# Side-chain swaps in an antibody Fv against Brucella acyl carrier protein

The starting design was an antibody Fv modelled against the acidic, largely helical surface of Brucella acyl carrier protein. All structures and binding outcomes here are in silico predictions from a model's assessment of the interface, not measurements.

Target: MATVFERIRNVLVELLGVETSAVTPESTFVGDLGCDSLDLVELVIVIEDEFNVEICDDEAELIVTVSDAVREVERLVGEVA

Starting design: VH: QVQLVQSGAEVKKPGSSVKVSCKASGGTSKVQLISWVRQAPGQGLEWMGWILIDDGKTNYAQKFQGRVIITADESSNTAYMELNSLKSEDTAVYYCAKLEIFAIYEDGRRTYYPPLIWGQGTMVTVSS VL: DIVLTQTPLSLPVSLGDQASISCRSSQSLLLLRSGYGLHWYLQKPGQSPKLLIYKISNRESGVPDRFSGSGSGTDFTLKISRVEAEDLGVYFCSQYWNLKRYTFGAGTKLELK

Predicted starting complex, target first:
Amino acid sequence: MATVFERIRNVLVELLGVETSAVTPESTFVGDLGCDSLDLVELVIVIEDEFNVEICDDEAELIVTVSDAVREVERLVGEVA
Amino acid sequence: QVQLVQSGAEVKKPGSSVKVSCKASGGTSKVQLISWVRQAPGQGLEWMGWILIDDGKTNYAQKFQGRVIITADESSNTAYMELNSLKSEDTAVYYCAKLEIFAIYEDGRRTYYPPLIWGQGTMVTVSS
Amino acid sequence: DIVLTQTPLSLPVSLGDQASISCRSSQSLLLLRSGYGLHWYLQKPGQSPKLLIYKISNRESGVPDRFSGSGSGTDFTLKISRVEAEDLGVYFCSQYWNLKRYTFGAGTKLELK
């Protein structure tokens, strides 16, 4: 049973082509993983599909690190019981 | 409720340039991607490039690299496509199209990978 | 770039016929679990393209159930079970594997014999 972090890491590896080992909770999407603004939009779409959640633009703008994304997904799946 | 309204038809001479505008209204996303696609008479659709209005980042199809310039004015929510060194083969209808990142169906579902919303088209005729 | 190859380019039919249009991509369009950015549009003369089918098989609101889409990987099909007069026009497949790149098939003209 994969954790939210592990599932997000798999998304990042597939979408961005980064090494699995490059993805840590502290990794920043822009600085460490090399995302541009369109990559971030696409990432939000793919995460929403993977977890069946909705991340609004304002919430997405606050996501800087992988751990930020994990926390937001955990919050959203916890709201939908 | 997203609407894209394009500037009017143009007649141009070979070697000149054309600049077509595309004003977007409606929609709620802060990240707006506007694509430009053309269609020569009796022919298929041909992608030219896109712009992210919020940061001005562009990407051009290889065929048009060096001849197309796509720009935007975020304050008026308008994108522009300029095609230089026009040839008779550039005679076409030029469409802008917007990716609305999410749409909500009547049952409340969000769609992923939504389709494009199209402008009405702008005929550009290149003749000597 | 991903190339989409449509066949046939012209499809003459009689009203009431079944019609089948193929779209083949130069690489797999599968993004992650089940996401495909493969769509079908109908364009009538003087009009912008109008969405029929999104993500391979999902009919847009208001599209009759005589339209169906199928496929996976690199091979995709649009079927019309009984062609009606309002179905005539040019059908395009399109893809965006990601948001940065769009390509279109050359189109298939559905026309009366």
């Amino acid at each position: 049973m994969a954790t939210v972090f592990e599932r997000i890491r798999n998304v990042l590896v597939e979408l961005l082509g980064v090494e699995t080992s490059a993805v840590t909770p502290e990794s920043t999407f822009v600085g460490d993983l090399g995302c541009d603004s369109l990559d971030l939009v696409e990432l939000v779409i793919v995460i929403e599909d993977e977890f069946n959640v909705e991340i609004c633009d304002d919430e997405a703008e606050l996501i800087v690190t992988v751990s930020d994304a994990v926390r937001e997904v955990e919050r959203l799946v916890g709201e939908v019981a | 409720q997203v609407q894209l309204v394009q500037s009017g038809a143009e007649v141009k001479k070979p070697g000149s340039s054309v600049k077509v505008s595309c004003k977007a209204s409606g929609g709620t996303s802060k990240v707006q991607l506007i694509s430009w696609v053309r269609q020569a008479p009796g022919q298929g659709l041909e992608w030219m490039g896109w712009i992210l209005i919020d940061d001005g980042k562009t990407n051009y199809a290889q065929k048009f690299q060096g001849r197309v310039i796509i720009t935007a004015d975020e304050s008026s929510n308008t994108a522009y496509m300029e095609l230089n060194s026009l040839k008779s083969e550039d005679t076409a209808v030029y469409y802008c199209a917007k990716l609305e990142i999410f749409a909500i169906y009547e049952d409340g579902r969000r769609t992923y990978y939504p389709p494009l919303i199209w402008g009405q088209g702008t005929m550009v005729t290149v003749s000597s | 770039d991903i190339v989409l190859t449509q066949t046939p380019l012209s499809l003459p039919v009689s009203l009431g016929d079944q019609a089948s249009i193929s779209c083949r991509s130069s690489q797999s369009l599968l993004l992650l679990r089940s996401g495909y950015g493969l769509h079908w549009y109908l364009q009538k003369p003087g009009q912008s393209p109008k969405l029929l089918i999104y993500k391979i098989s999902n009919r847009e609101s208001g599209v009759p159930d005589r339209f169906s889409g199928s496929g996976s990987g690199t091979d995709f099909t649009l079927k019309i079970s009984r062609v009606e007069a309002e179905d005539l026009g040019v059908y395009f497949c399109s893809q965006y594997w990601n948001l940065k790149r769009y390509t279109f098939g050359a189109g298939t003209k559905l026309e009366l014999k």

Numbering runs sequentially along each chain and follows no antibody scheme. Heavy-chain L33 and L52 and light-chain L99 and K100 surrounded target L38, while heavy-chain K57 and light-chain K100 paired with nearby target aspartates. Farther along, CDR-H3 lay against target V41, I45 and D49, and CDR-L1 reached target V46 and E50.

## The target surface from D36 to E50

The first variant combined heavy-chain K30G and Y112I. K30 had grazed target E61, and Y112, in CDR-H3, had rested on target I45 and D49. Predicted binding was about unchanged, and the starting design was kept. Neither new residue could be placed reliably, so contacts did not explain the tolerance.

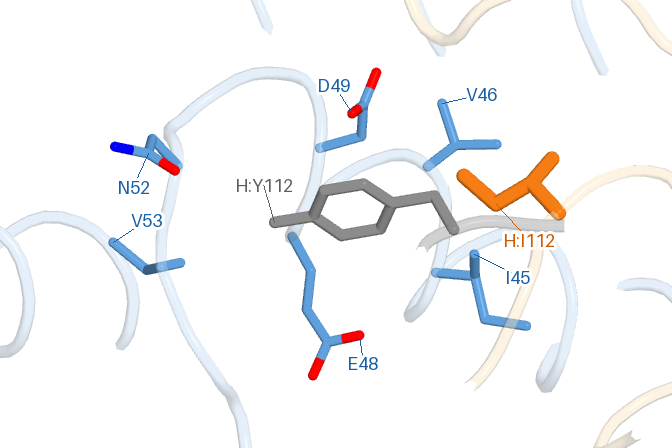
Heavy-chain Y112I is shown near target I45, E48 and D49, with the old side chain gray, the new one orange and target residues blue. In every panel, a dashed line is a polar contact in that particular model; the description keeps to bonds found in a majority of the models.

Heavy-chain V31N and D55N altered a CDR-H1 contact with target V41 and a CDR-H2 hydrogen bond to target S37. The pair was predicted to impair binding. Its pose was uncertain, but a polar amide may have been a poor partner for the target valine.

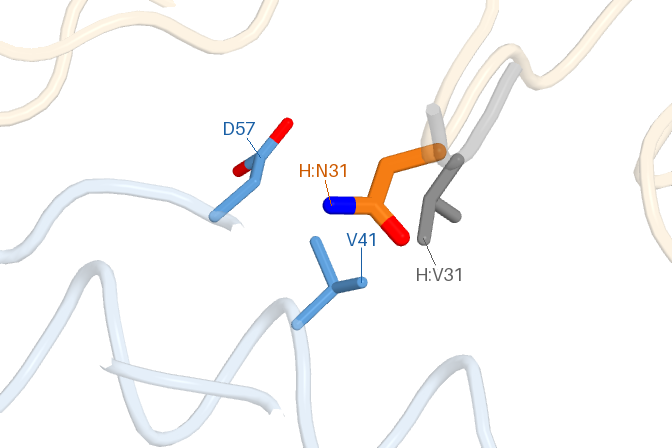
Heavy-chain V31N, laid onto the earlier design's pose, is shown with target V41 and D57.

Heavy-chain Y113V came with light-chain K100Y. Y113 had only brushed target V46, whereas K100, in CDR-L3, had formed salt bridges with target D36 and D39 and leaned on target L38. By the model, this variant was less likely to bind. No dependable pose emerged, though losing a positive charge between two acids was a plausible cost.

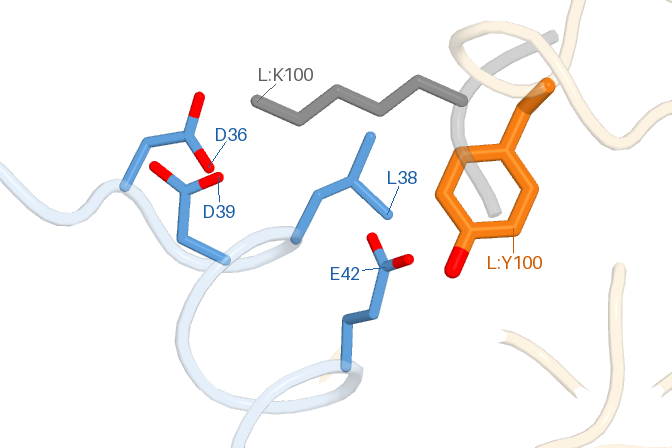
Light-chain K100Y is shown with target D36, L38, D39 and E42.

Light-chain L31D, R33V and K100Q replaced, respectively, a faint contact with target E42, a salt bridge and hydrogen bond to target E50, and the bridges to target D36 and D39. The swaps were predicted to impair binding. The geometry was unresolved, but removing two positive charges and adding a negative one probably suited this acidic surface poorly.

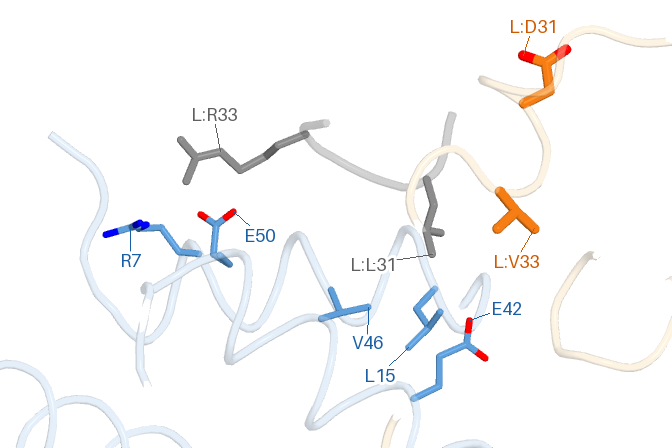
Light-chain R33V and L31D, laid onto the earlier design's pose, are shown with target E42, V46 and E50.

Heavy-chain D55K and light-chain L31T changed the hydrogen-bond partner of target S37 and the leucine skimming target E42. The model judged binding less likely. Without a reliable pose the cause remained open, although added positive charge was evidently not enough in itself.

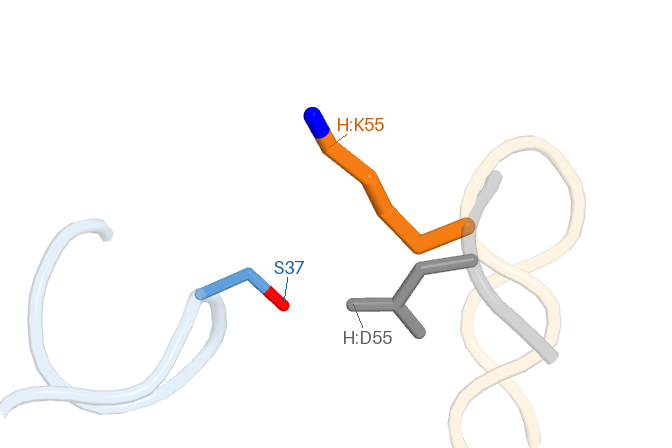
Heavy-chain D55K, laid onto the earlier design's pose, is shown with target S37.

Heavy-chain Y112R and light-chain N98H replaced the tyrosine on target I45 and D49 and the asparagine against target E42. Predicted binding stayed about level, and neither swap was kept. R112 still touched target I45 and bridged to target E48, H98 met target L15, and heavy-chain R109 paired with target E54. The new salt bridges may only have offset the contacts given up.

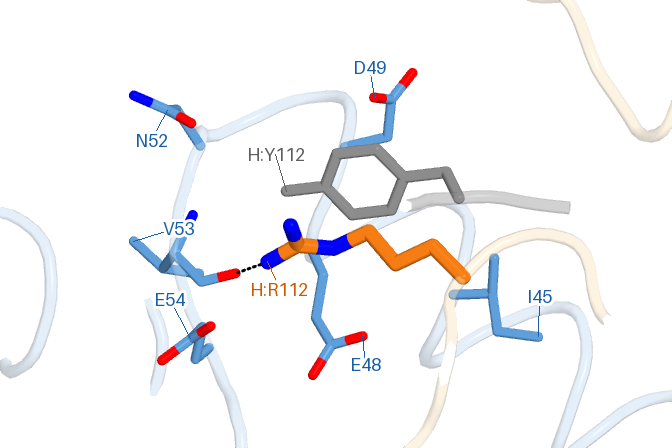
Heavy-chain Y112R is shown with target I45, E48, D49 and E54.

Light-chain L31T, R33P and K100N changed residues that had skimmed target E42, paired with target E50 and bridged target D36 and D39, respectively. This combination was predicted to impair binding. The new residues could not be located with confidence. Lost charge pairing was again a likely cause, and proline may also have constrained CDR-L1.

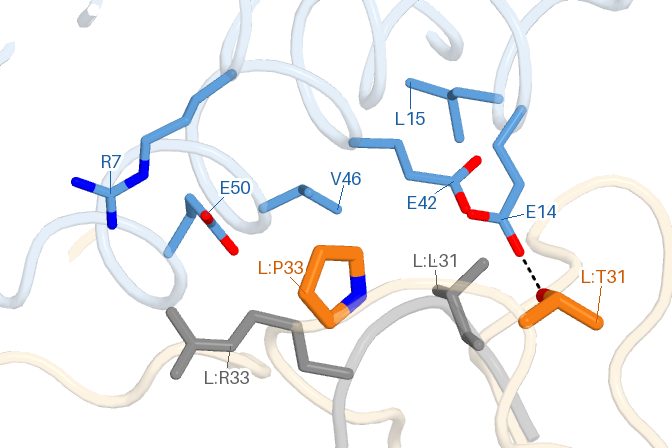
Light-chain R33P and L31T are shown with target E14, E42, V46 and E50.

## CDR-H2, CDR-H3 and their neighbouring loops

Heavy-chain D55E and P114F were combined with light-chain L32F. D55 had hydrogen-bonded to target S37, P114 in CDR-H3 had made no stable contact, and L32 in CDR-L1 had rested on target V46. The variant was predicted to improve binding greatly and became the best design so far, with all three swaps carried forward.

F114 now covered target I45, F32 stayed on target V46, and E55 reached target D36 and both the backbone and side chain of target S37. Heavy-chain L99, R109 and Y112 gained contacts with target L38, D49 and E48, respectively, while heavy-chain I101 left target V41. Aromatic rings probably covered the helix's hydrophobic face more fully, though no swap was tested alone.

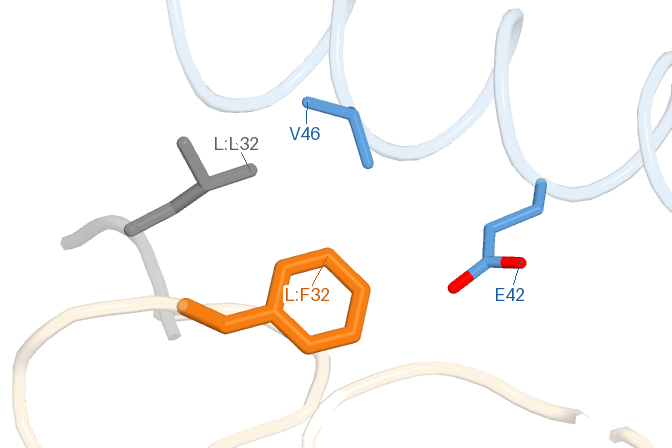
Light-chain L32F is shown with target E42 and V46, with the old binder laid onto the new pose.

Heavy-chain E55D shortened the side chain engaging target D36 and S37, and light-chain Y102F altered a CDR-L3 residue with no lasting target contact. The prediction hardly moved, so E55 and Y102 stayed. D55 merely grazed target D36, F102 remained uninvolved, and heavy-chain V31 met target V41. This suggested that the glutamate's hydrogen bonds were not the main source of the preceding gain.

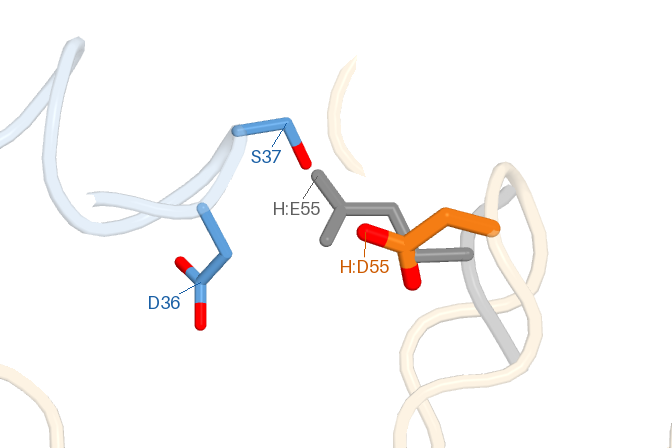
Heavy-chain E55D is shown with target D36 and S37.

Heavy-chain L52Q and light-chain K100W changed two neighbours of target L38. L52 had also touched target D36, and K100 had bridged target D36 and D39. By the model, the variant was far less likely to bind. Both new residues still touched target L38, and Q52 and W100 hydrogen-bonded to target S37 and E42, respectively. However, the lysine's salt bridges vanished, and L99 of each antibody chain lost target L38. The new hydrogen bonds apparently could not replace that charge pairing and enclosure.

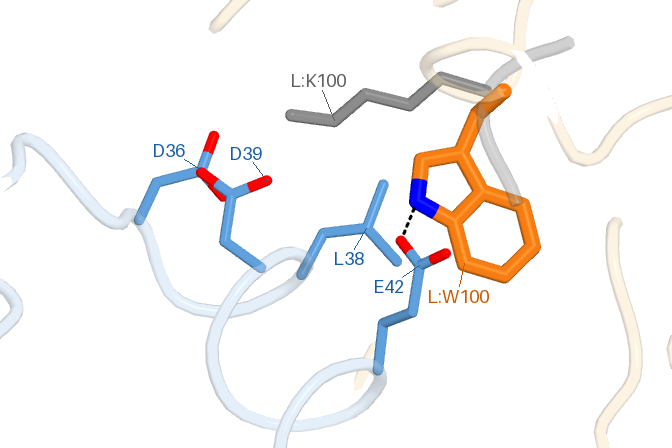
Light-chain K100W is shown with target D36, L38, D39 and E42.

Heavy-chain E55N and R109K came with light-chain S34R. E55 had engaged target D36 and S37, R109 had bonded to target D49 and N52, and S34 had hydrogen-bonded to target D49. Predicted binding was essentially unaltered, and the swaps were not retained. K109 preserved the salt bridge to target D49, and R34 reached target E42 and I45. N55 only brushed target D36, and heavy-chain L52 lost target L38, so gains and losses may have cancelled.

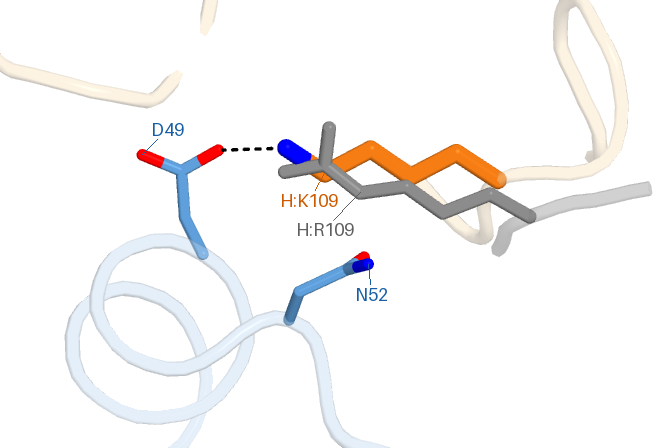
Heavy-chain R109K is shown with target D49 and N52.

Heavy-chain D54L, R109H and Y112M replaced the partners of target S37, of target D49 and N52, and of target I45 and E48. The model found binding about equally likely, leaving the best design so far in place. None of the new residues held a steady contact, and light-chain S34 lost its backbone hydrogen bond to target D49. Light-chain R33 paired with that aspartate and heavy-chain I101 regained target V41, perhaps compensating.

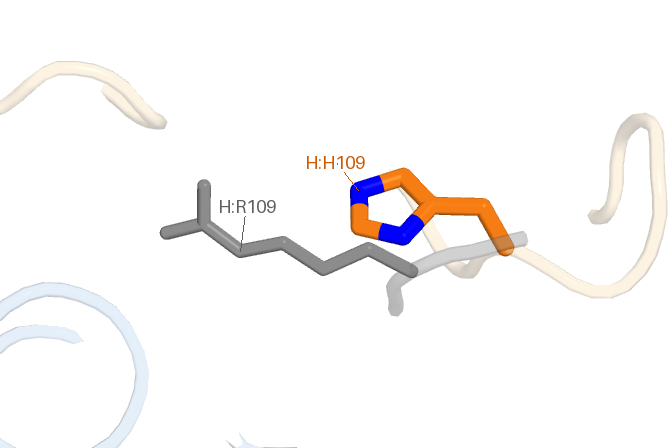
Heavy-chain R109H is shown with the old binder laid onto the new pose and no target residue close enough to draw.

Heavy-chain L52T and light-chain N98I replaced the leucine on target D36 and L38 and an asparagine grazing target L15 and E42. They were predicted to impair binding. T52 made no stable contact, I98 scarcely reached target L15, and heavy-chain L33 lost target L38. Threonine was probably too short and polar to maintain this cluster, despite contacts gained elsewhere.

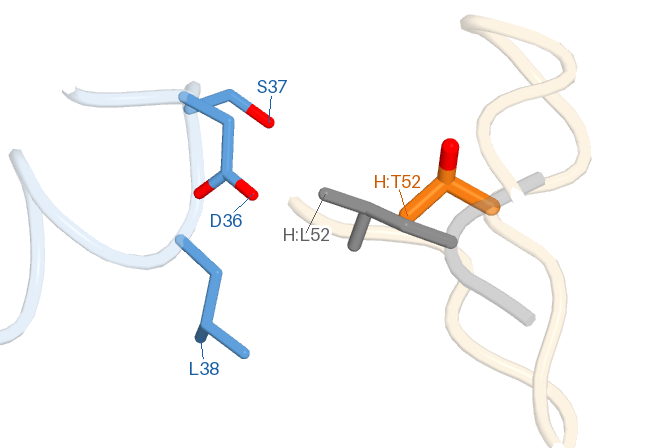
Heavy-chain L52T is shown with target D36, S37 and L38.

## CDR-L1 and the two ends of the target helix

Heavy-chain L33Y and R110G were combined with light-chain S34R. L33 had touched target L38, and S34 had hydrogen-bonded to target D49. R110 had bridged to target E48, lain against target E54 and bonded to the backbone of target I55. Binding became less likely, by the model. Y33 and R34 still touched the same target residues, but G110 held none, and heavy-chain L99 lost target L38. Since S34R had appeared in a neutral variant, the missing arginine or the bulkier tyrosine seemed the likelier cause.

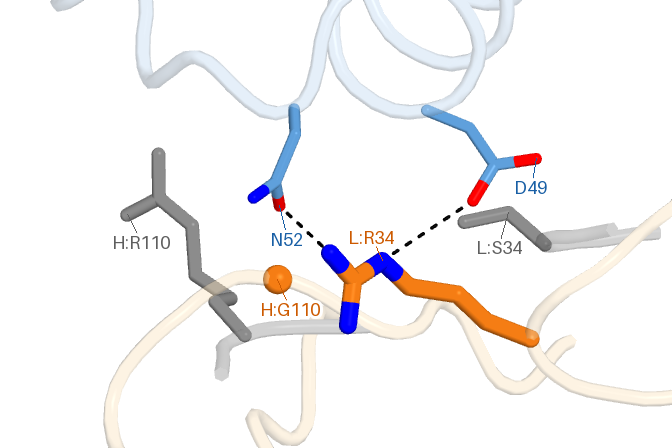
Light-chain S34R and heavy-chain R110G are shown with target D49 and N52, with the old binder laid onto the new pose.

Light-chain S34D and G35I changed the serine bonded to target D49 and an adjacent glycine with no consistent contact. The pair was predicted to improve binding and was carried forward in the best design so far. D34 made no steady contact, but I35 settled against target V46 and D49, and light-chain R33 gained a salt bridge to target E14. Added hydrophobic coverage plausibly outweighed the lost hydrogen bonds, although the swaps were not separated.

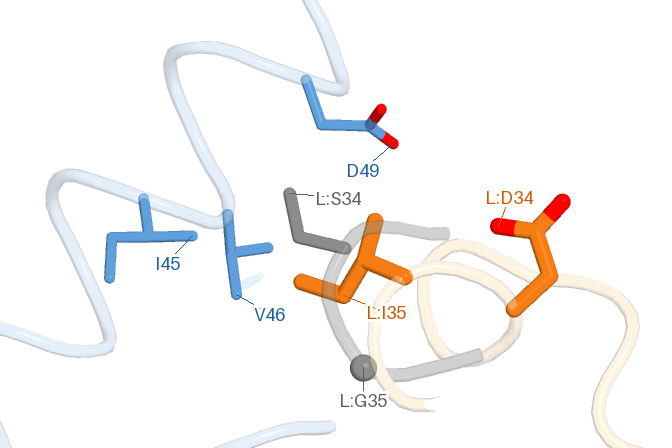
Light-chain S34D and G35I are shown with target I45, V46 and D49, with the old binder laid onto the new pose.

Heavy-chain L52I and light-chain L99M replaced two leucines on target L38. The first had also touched target D36, and the second had held target E42 through packing and a backbone hydrogen bond. The swaps were predicted to impair binding. I52 kept only target D36, M99 brushed target L15, L16 and E42, and heavy-chain L33 also lost target L38. Side-chain shape therefore seemed to matter here, beyond hydrophobicity.

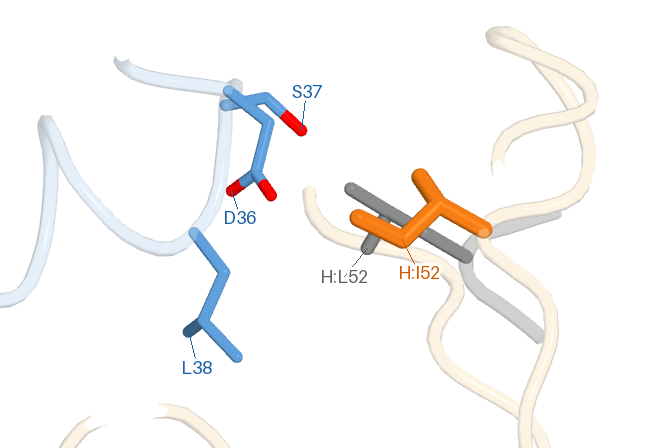
Heavy-chain L52I is shown with target D36, S37 and L38.

Heavy-chain R109Y came with light-chain Y36M and N98V. R109 had bonded to target D49 and N52, Y36 had pressed against and hydrogen-bonded to target E42, and N98 had grazed target L15 and E42. The model rated this variant less likely to bind. Y109 touched only target N52, M36 skimmed target E42, and V98 had no stable partner. Because an earlier variant had tolerated losing the R109 contacts, removal of the Y36 hydrogen bond was a reasonable suspect.

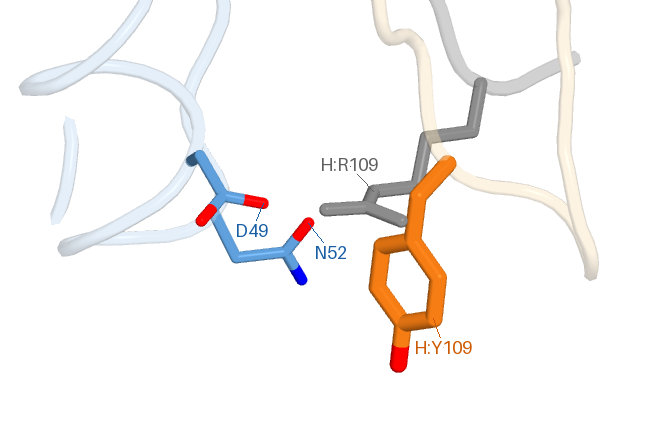
Heavy-chain R109Y is shown with target D49 and N52.

Heavy-chain L52A and R110G replaced the leucine on target D36 and L38 and the arginine engaging target E48, E54 and I55. They were predicted to impair binding severely. No trustworthy pose was obtained, but such small residues probably gave up support at both ends of the helix.

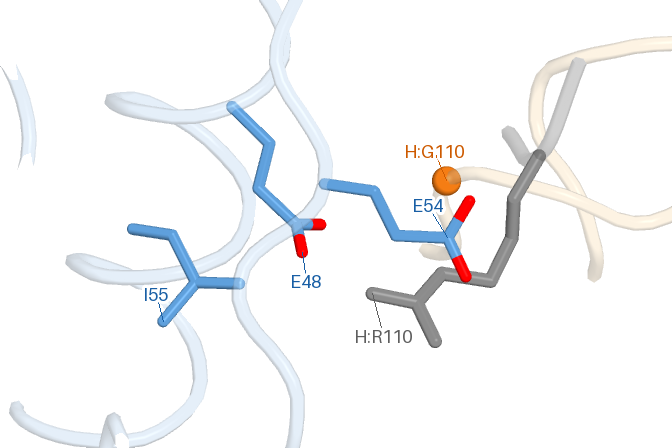
Heavy-chain R110G, laid onto the earlier design's pose, is shown with target E48, E54 and I55.

## The whole interface

The best design overall carried heavy-chain D55E and P114F and light-chain L32F, S34D and G35I. By the model, it was far more likely to bind than the starting design, and its interface was predicted with confidence.

Final design: VH: QVQLVQSGAEVKKPGSSVKVSCKASGGTSKVQLISWVRQAPGQGLEWMGWILIDEGKTNYAQKFQGRVIITADESSNTAYMELNSLKSEDTAVYYCAKLEIFAIYEDGRRTYYFPLIWGQGTMVTVSS VL: DIVLTQTPLSLPVSLGDQASISCRSSQSLLLFRDIYGLHWYLQKPGQSPKLLIYKISNRESGVPDRFSGSGSGTDFTLKISRVEAEDLGVYFCSQYWNLKRYTFGAGTKLELK

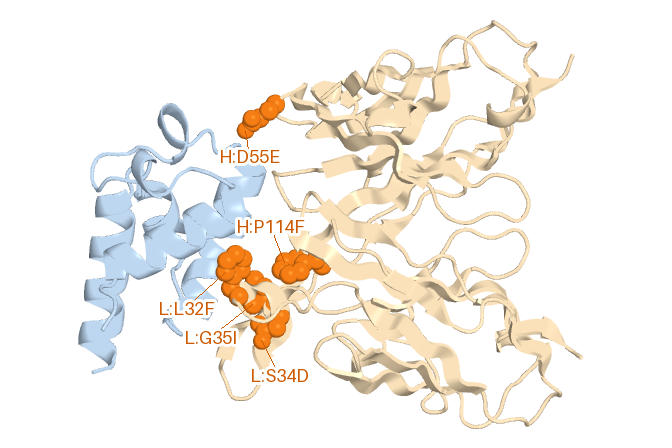
The whole final complex is shown with the target pale blue, the binder pale orange and side chains that differ from the start as orange spheres.

Because swaps always came in groups, preferences at single positions remained inferences. The predictions favored leucines around target L38, at heavy-chain 33, 52 and 99 and light-chain 99. They also favored large hydrophobic side chains over target I45 and V46, supplied by heavy-chain F114 and light-chain F32 and I35. Around these, they favored well-placed partners for the acids: light-chain K100 at target D36 and D39, heavy-chain R110 at target E48 and E54, and possibly light-chain Y36 at target E42.

Heavy-chain 54, 55, 109 and 112 accepted some substitutions, and extra salt bridges did not reliably help. The changes to avoid, according to the predictions, were reshaping heavy-chain L52, neutralizing light-chain K100 and cutting heavy-chain R110 back to glycine, since every variant containing one of these was less likely to bind.